# Designing a helical binder for Nesterenkonia FlgN

The site on FlgN from Nesterenkonia poses a problem of mixed chemistry. Its helices expose leucines and isoleucines among arginines, glutamines and acidic residues, so a binder must cover nonpolar surface while satisfying the polar groups beside it. All structures and binding effects described here are computed, not measured.

Target sequence: MSANALSTRLWRERELLDLLQFKLEEQQLLLLSGKSQWIDHATREIESVVDKLQGASLSRAVESAHLASSLGLAGDVTLTQLAAAVEDPAWREVLEQHLRALRDSASTITALRDTNSSYLRAAQRAAQESLAALDPAGSASSTDTGPRLIDTDL

Starting binder: DSEKEEIKELEKEIEKIEKLIKKNAHNPYIKSYLERLLGIVKAKYVHLKAVIKYDEYNKDINKFIGEYK

In silico complex, binder last:
Amino acid sequence: MSANALSTRLWRERELLDLLQFKLEEQQLLLLSGKSQWIDHATREIESVVDKLQGASLSRAVESAHLASSLGLAGDVTLTQLAAAVEDPAWREVLEQHLRALRDSASTITALRDTNSSYLRAAQRAAQESLAALDPAGSASSTDTGPRLIDTDL
Amino acid sequence: DSEKEEIKELEKEIEKIEKLIKKNAHNPYIKSYLERLLGIVKAKYVHLKAVIKYDEYNKDINKFIGEYK
């Protein structure tokens, strides 16, 4: 019964991880195609999914604590320890399958996130180089706000 | 913190360039240069915003991913 409640929460978390992966892939495509006008929107969509995942993670943590208490375990046991402690072999297998899927999604999301961060920093560097080519004397460094070409009155 | 200051500086720069484009709308050479400059500064701005947002939500992603182990 409480394994069923935890499984429902894990399913929701998997759905949100799939959505996050999709949004990160969208951001990656926009970065690769130079669609700077859409990067802000793509970033806000990722933030929205992360906010939902925070809520889902909290709900899952509550259900994990309930199940752990019903099994006489400490509330801070890991999901791996909790799944292994479930007595019903069928529910144990269900929970272990959820954990495997979550770990696979986590690995994919970590790789996408790191790749997109690299692309964002490369795009920022390319923009700085383009700006320096336009105004070499007044380089548009983020810490210097006085390029002469922006002030055209000489 | 310094990234937030850089964001504010880029916002001011974008506003300044937009005003200059309106002021020089009658001169196609100056307007073309300023529009190209605006495009570059906007690109830098949106990518920096995305980097800052990445850093902000990355802690949460790492936290709930770490719970799957």
């Amino acid at each position: 019964m409480s394994a069923n409640a935890l499984s429902t929460r894990l399913w929701r978390e998997r759905e949100l991880l799939d959505l996050l992966q999709f949004k990160l892939e969208e951001q990656q495509l926009l970065l690769l195609s130079g669609k700077s006008q859409w990067i802000d929107h793509a970033t806000r969509e990722i933030e929205s999914v992360v906010d939902k995942l925070q809520g889902a993670s909290l709900s899952r943590a509550v259900e994990s604590a309930h199940l752990a208490s019903s099994l006489g375990l400490a509330g801070d046991v890991t999901l791996t320890q909790l799944a292994a402690a479930v007595e019903d072999p069928a529910w144990r297998e269900v929970l272990e399958q959820h954990l495997r899927a979550l770990r696979d999604s986590a690995s994919t999301i970590t790789a996408l996130r790191d790749t997109n961060s690299s692309y964002l920093r490369a795009a920022q560097r390319a923009a700085q180089e383009s700006l320096a080519a336009l105004d070499p004397a007044g380089s548009a460094s983020s810490t210097d706000t006085g390029p002469r070409l922006i002030d055209t009155d000489l | 913190d310094s990234e937030k200051e850089e964001i504010k500086e880029l916002e001011k720069e974008i506003e300044k360039i937009e005003k200059l484009i309106k002021k020089n709308a009658h001169n196609p050479y100056i307007k073309s240069y300023l529009e190209r400059l605006l495009g570059i500064v906007k690109a830098k701005y949106v990518h920096l915003k995305a980097v800052i947002k990445y850093d902000e939500y990355n802690k949460d992603i790492n936290k709930f991913i770490g719970e799957y182990k």

The binder has 69 residues and two helices, the second making most of the contacts. Every mutation is in the binder, and each mutant is built from and compared with the best design so far.

## Along the second helix

With glutamine in place of Leu48 and isoleucine in place of Ala50, predicted binding is weaker. Gln48 hydrogen-bonds to target Gln124, which the leucine rested against. Ile50 extends beyond target Leu120 to Ile39, Asp40 and Thr43, while binder Lys49 loses its salt bridge to that aspartate. Crowding is a plausible cause, though neither mutation is isolated.

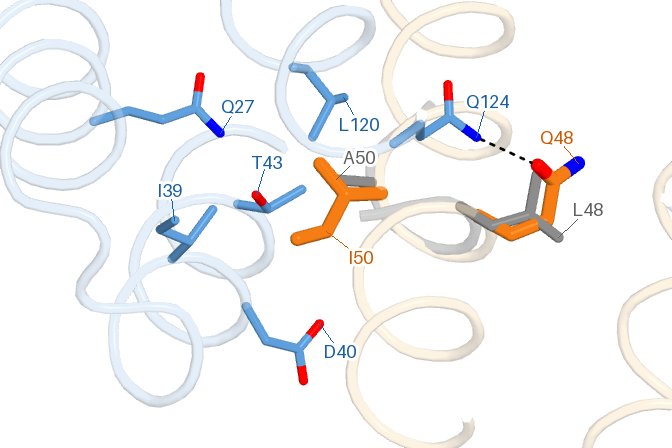
Isoleucine in place of Ala50 and glutamine in place of Leu48 near target Asp40, Leu120 and Gln124, with old side chains gray, new ones orange and target residues blue. Throughout, dashed lines are the polar contacts of just the one model drawn; the description keeps to bonds found in a majority of the models.

Methionine in place of Glu6 and threonine in place of Tyr68 make predicted binding far weaker. Glu6 only grazed target Gln124, whereas Tyr68 hydrogen-bonded to target Glu13 and lay against Leu17 and Leu102. Losing the ring may matter, but the mutant cannot be placed reliably on the target, so the cause remains open.

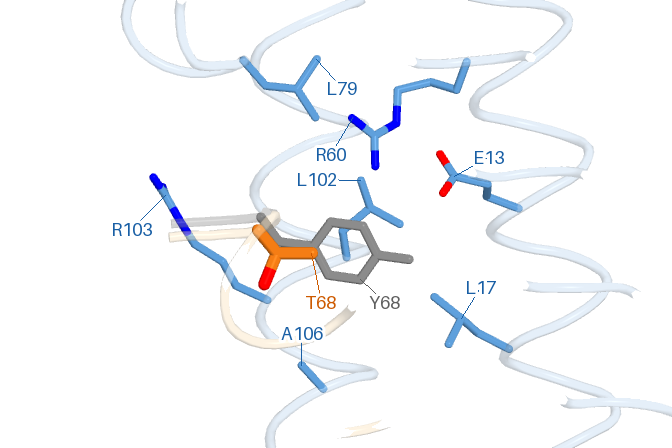
Threonine in place of Tyr68, with target Glu13, Leu17 and Leu102.

Leucine in place of Glu13, with proline in place of Ala50, gives weaker predicted binding. Leu13 keeps the contact with target Ile150, and Pro50 adds target Thr43 to Leu120. Proline lacks a backbone hydrogen-bond donor and may distort the helix, which could explain why binder Tyr33, Arg36 and Leu37 all leave target Leu134.

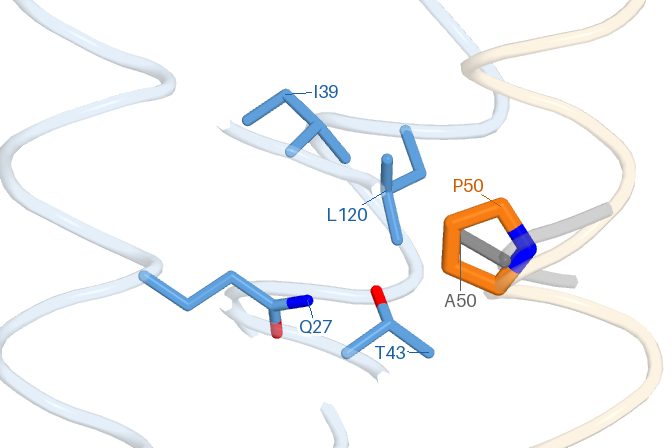
Proline in place of Ala50, with target Thr43 and Leu120.

With tyrosine in place of Val51 and threonine in place of Asp60, predicted binding is stronger, and both mutations are carried forward. Tyr51 meets target Leu120 and Arg121, as the valine did. Thr60 retains target Val50 and adds Gln54. An uncharged side chain probably suits that nonpolar valine better, but the credit cannot be divided.

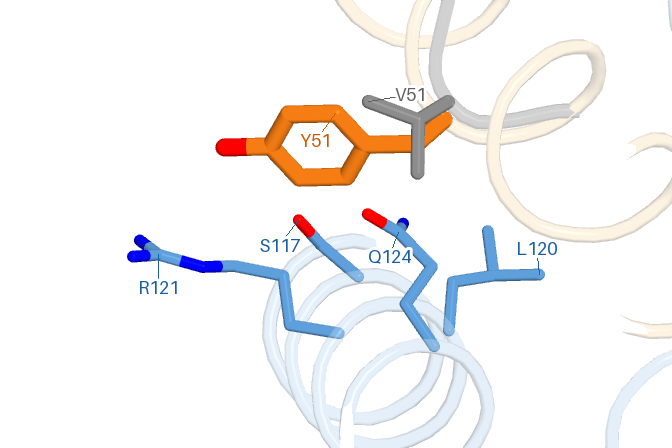
Tyrosine in place of Val51, with target Leu120 and Arg121.

Glutamine in place of Tyr54 makes predicted binding stronger and is kept. The tyrosine spread across target Leu24, Arg113, Ser117 and Leu120 and hydrogen-bonded to Gln27 and Asn116. Glutamine touches less, resting against target Ser117 and hydrogen-bonding to the backbone of Arg113. A slim, flexible amide seems to fit here better than a ring.

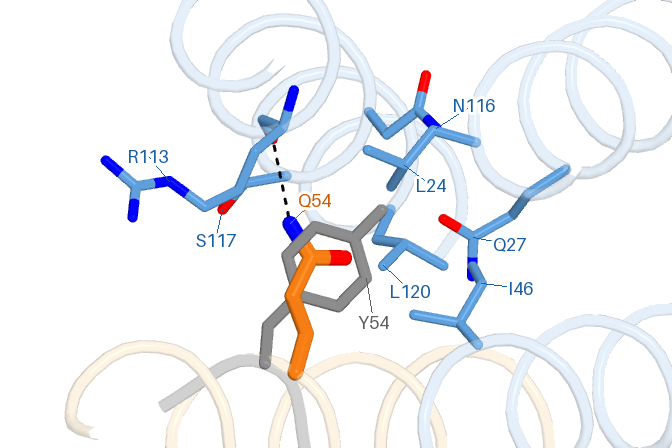
Glutamine in place of Tyr54, with target Gln27, Arg113 and Ser117.

## The flanks and the central polar patch

Tyrosine in place of Lys16 leaves predicted binding about the same. The lysine had no lasting partner, and the ring reaches Pro147 in a target loop, a contact that apparently adds little. Like every mutant that makes no difference, this one is set aside.

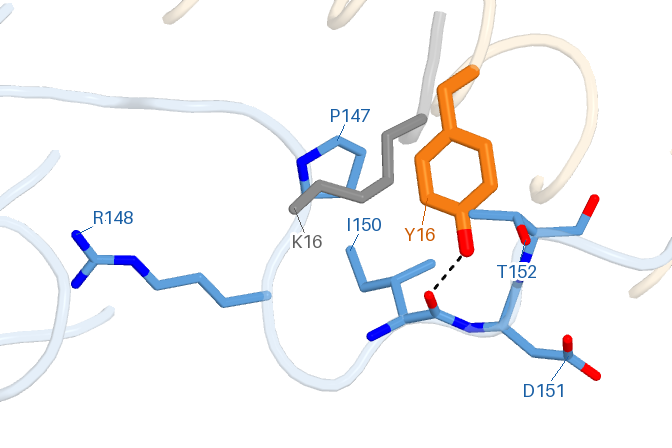
Tyrosine in place of Lys16, with target Pro147 and Ile150.

For phenylalanine in place of Gln54, predicted binding is weaker. The ring regains contact with target Leu24, Asn116 and Leu120 but cannot form the hydrogen bond to the Arg113 backbone. Both aromatic residues thus trail glutamine, suggesting that polar fit matters more here than covered surface.

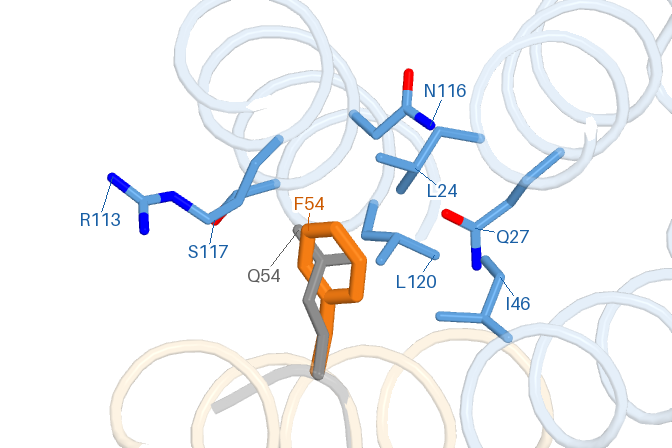
Phenylalanine in place of Gln54, with target Leu24, Arg113 and Leu120.

Alanine in place of Leu20 and tyrosine in place of Arg36 have no clear effect on predicted binding. The alanine gives up target Leu154. Tyr36 meets target Leu134 as the arginine did, while binder Tyr33 and Leu37 lose it, so these peripheral contacts appear exchangeable.

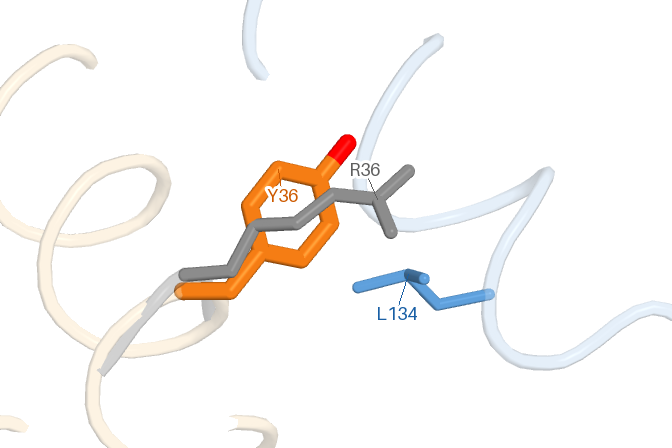
Tyrosine in place of Arg36, with target Leu134.

With isoleucine in place of Lys16 and arginine in place of Tyr51, predicted binding is essentially unchanged. Position 16 still has no steady partner. Arg51 stays against target Leu120 and Arg121 but trades a hydrogen bond to Arg121 for one to Gln124. Repulsion between the two arginines may offset any gain.

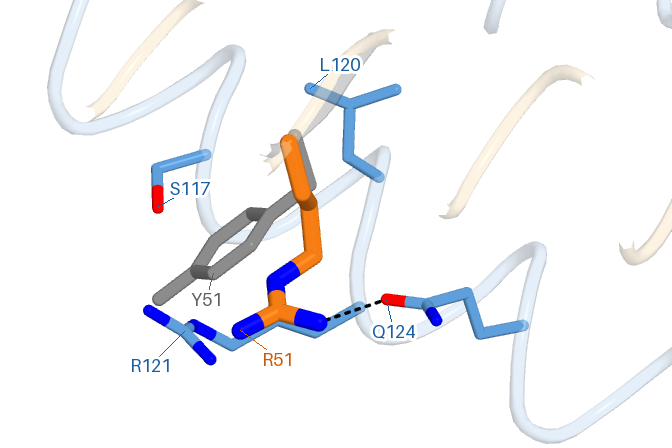
Arginine in place of Tyr51, with target Leu120, Arg121 and Gln124.

Aspartate in place of Glu3 and leucine in place of Lys16 yield similar predicted binding. Asp3 turns a glancing contact with target Arg121 into a salt bridge, and Leu16 finds target Leu149. These contacts may be too exposed to water to contribute much.

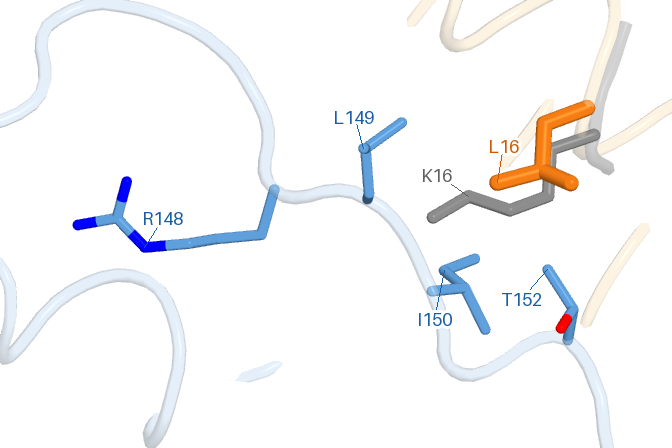
Leucine in place of Lys16, with target Leu149 and Ile150.

With asparagine in place of Tyr33 and serine in place of Leu48, predicted binding holds level. Asn33 loses the ring's contacts with target Leu134 and Leu149, while Ser48 remains beside target Gln124 and hydrogen-bonds to it. Neither large side chain seems essential, although opposing effects could cancel.

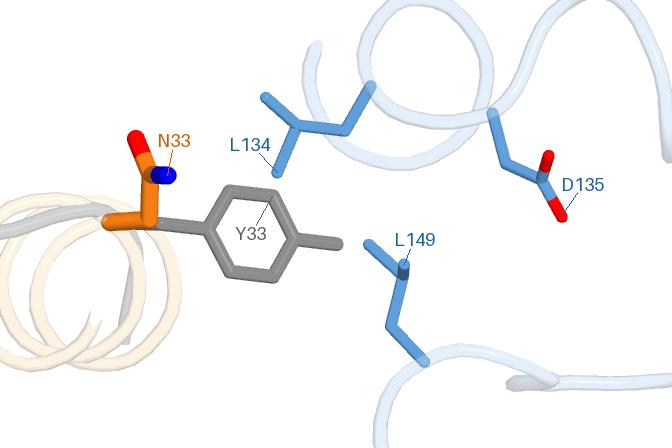
Asparagine in place of Tyr33, with target Leu134 and Leu149.

Tyrosine in place of Ile40 makes little difference to predicted binding. The ring keeps target Ser130, Leu131 and Leu134 and loses Ala127. This largely nonpolar patch appears to accept either shape.

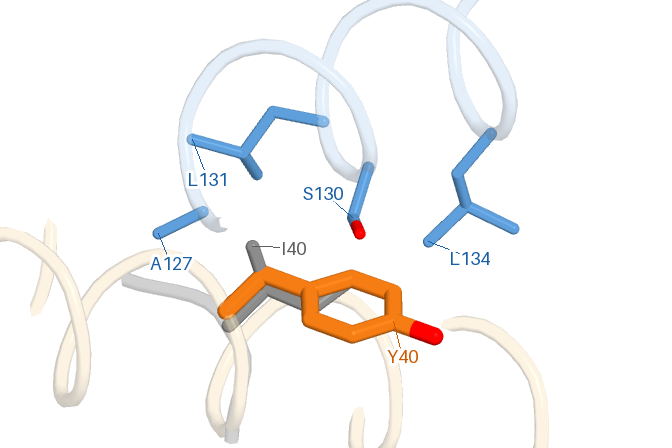
Tyrosine in place of Ile40, with target Ala127, Ser130, Leu131 and Leu134.

## The binder's C-terminal end and the second helix

Glutamate in place of Asn58 and valine in place of Tyr68 leave predicted binding much as it was. Glu58 adds a salt bridge to the existing contact with target Arg113. Val68 loses target Glu13 and Leu17 but keeps Leu102 and the backbone hydrogen bond to Arg103. Binder Phe64 takes up both vacated contacts, perhaps compensating, so ring loss alone seems unlikely to explain the earlier Thr68 mutant.

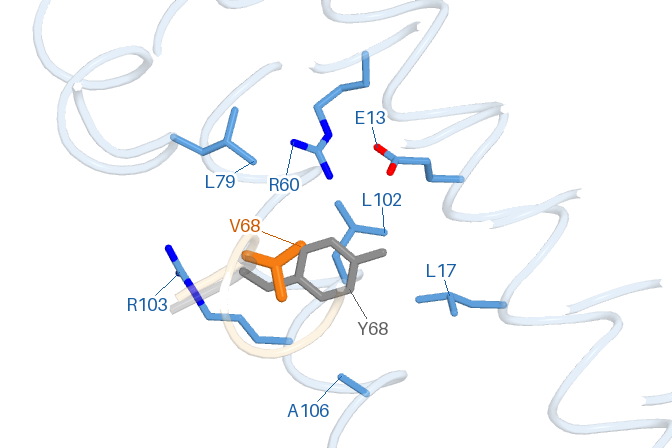
Valine in place of Tyr68, with target Glu13, Leu17, Leu102 and Arg103.

With tyrosine in place of Arg36 and glutamine in place of Lys69, predicted binding does not shift appreciably. Tyr36 again holds target Leu134 as binder Tyr33 and Leu37 release it. Gln69 preserves the hydrogen bond to target Thr80, which runs through the backbone and so need not depend on lysine.

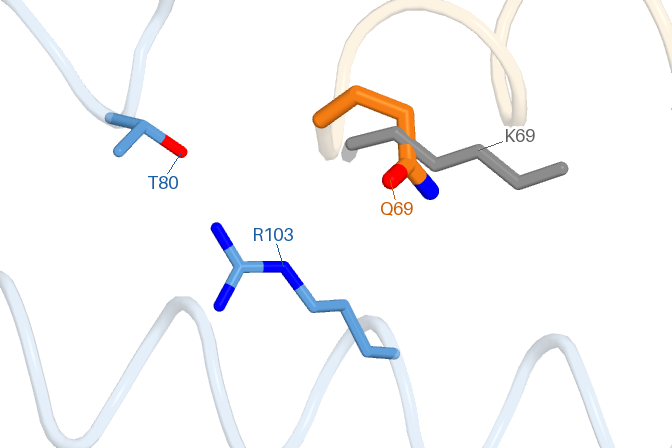
Glutamine in place of Lys69, with target Thr80 and Arg103.

Glutamine in place of Tyr51 and valine in place of Tyr68 give stronger predicted binding, and both are retained. Gln51 leaves target Leu120 and Arg121 and hydrogen-bonds to Gln124, as arginine did, but without a repelling charge. Val68 gives up target Glu13 and Leu17 and nestles against Leu102 and Arg103, while binder Phe64 moves onto Leu17. Binder Gln54 also gains a hydrogen bond to target Ser117. Since Val68 brought no gain alongside Glu58, Gln51 may be responsible, but neither is tested alone.

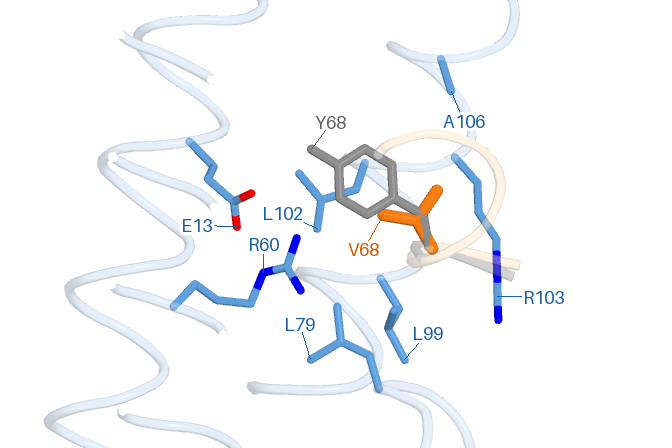
Valine in place of Tyr68, with target Leu99, Leu102 and Arg103.

With methionine in place of Ile30 and isoleucine in place of Lys53, predicted binding stays about the same. Met30 only brushes target Asp153, where isoleucine had no steady contact. Ile53 forfeits salt bridges to target Asp40 and Glu47 but lies against Thr43, Arg44 and Glu47, so close packing may substitute for charge pairing.

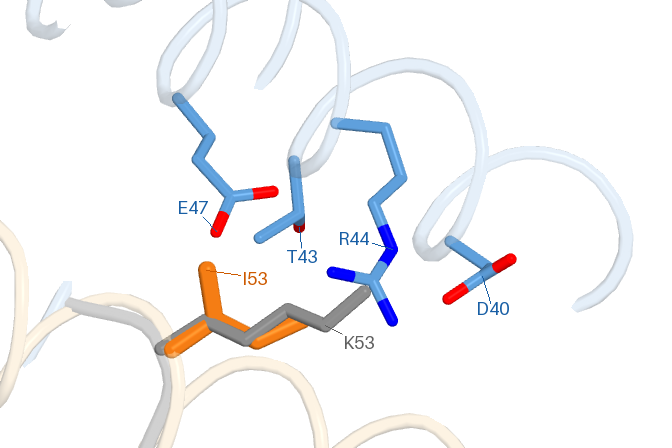
Isoleucine in place of Lys53, with target Asp40, Thr43, Arg44 and Glu47.

## The interface as a whole

The best design overall carries Gln51, Gln54, Thr60 and Val68. Its predicted binding is far stronger than that of the starting binder, and its interface is modelled with confidence.

Best design: DSEKEEIKELEKEIEKIEKLIKKNAHNPYIKSYLERLLGIVKAKYVHLKAQIKQDEYNKTINKFIGEVK

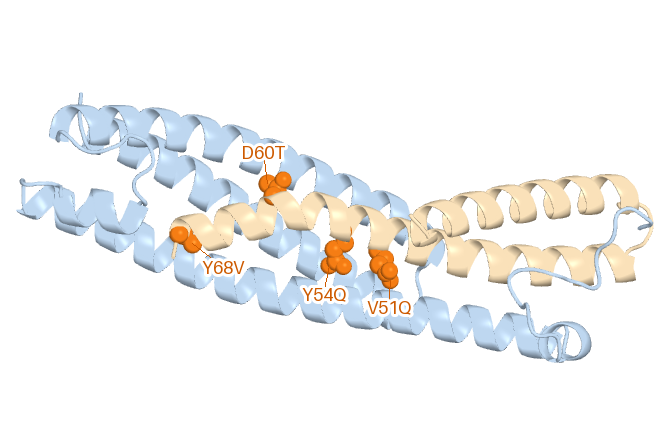
The whole final complex, with the target pale blue, the binder pale orange and the side chains that differ from the start as orange spheres.

The predictions favor a long second helix with neutral, polar side chains at its center. The clearest preference is for glutamine at binder position 54, bonding to target Ser117 and the Arg113 backbone. Glutamine at 51 facing target Gln124, and threonine at 60 against target Val50, are supported only as members of pairs.

Nonpolar residues carry the modelled interface on either side. Binder Ile40 covers target Leu131, while binder Tyr57, Ile61 and Phe64, which are never varied, meet target Ile46, Val50 and Leu17. At position 68, valine suffices against target Leu102. The first helix and the contacts around target Leu134 tolerate varied chemistry, and extra salt bridges bring no evident predicted gain.

The predictions argue against aromatic rings at position 54. More tentatively, because these mutations come with partners, they favor alanine over isoleucine or proline at 50 and caution against threonine at 68 combined with methionine at 6.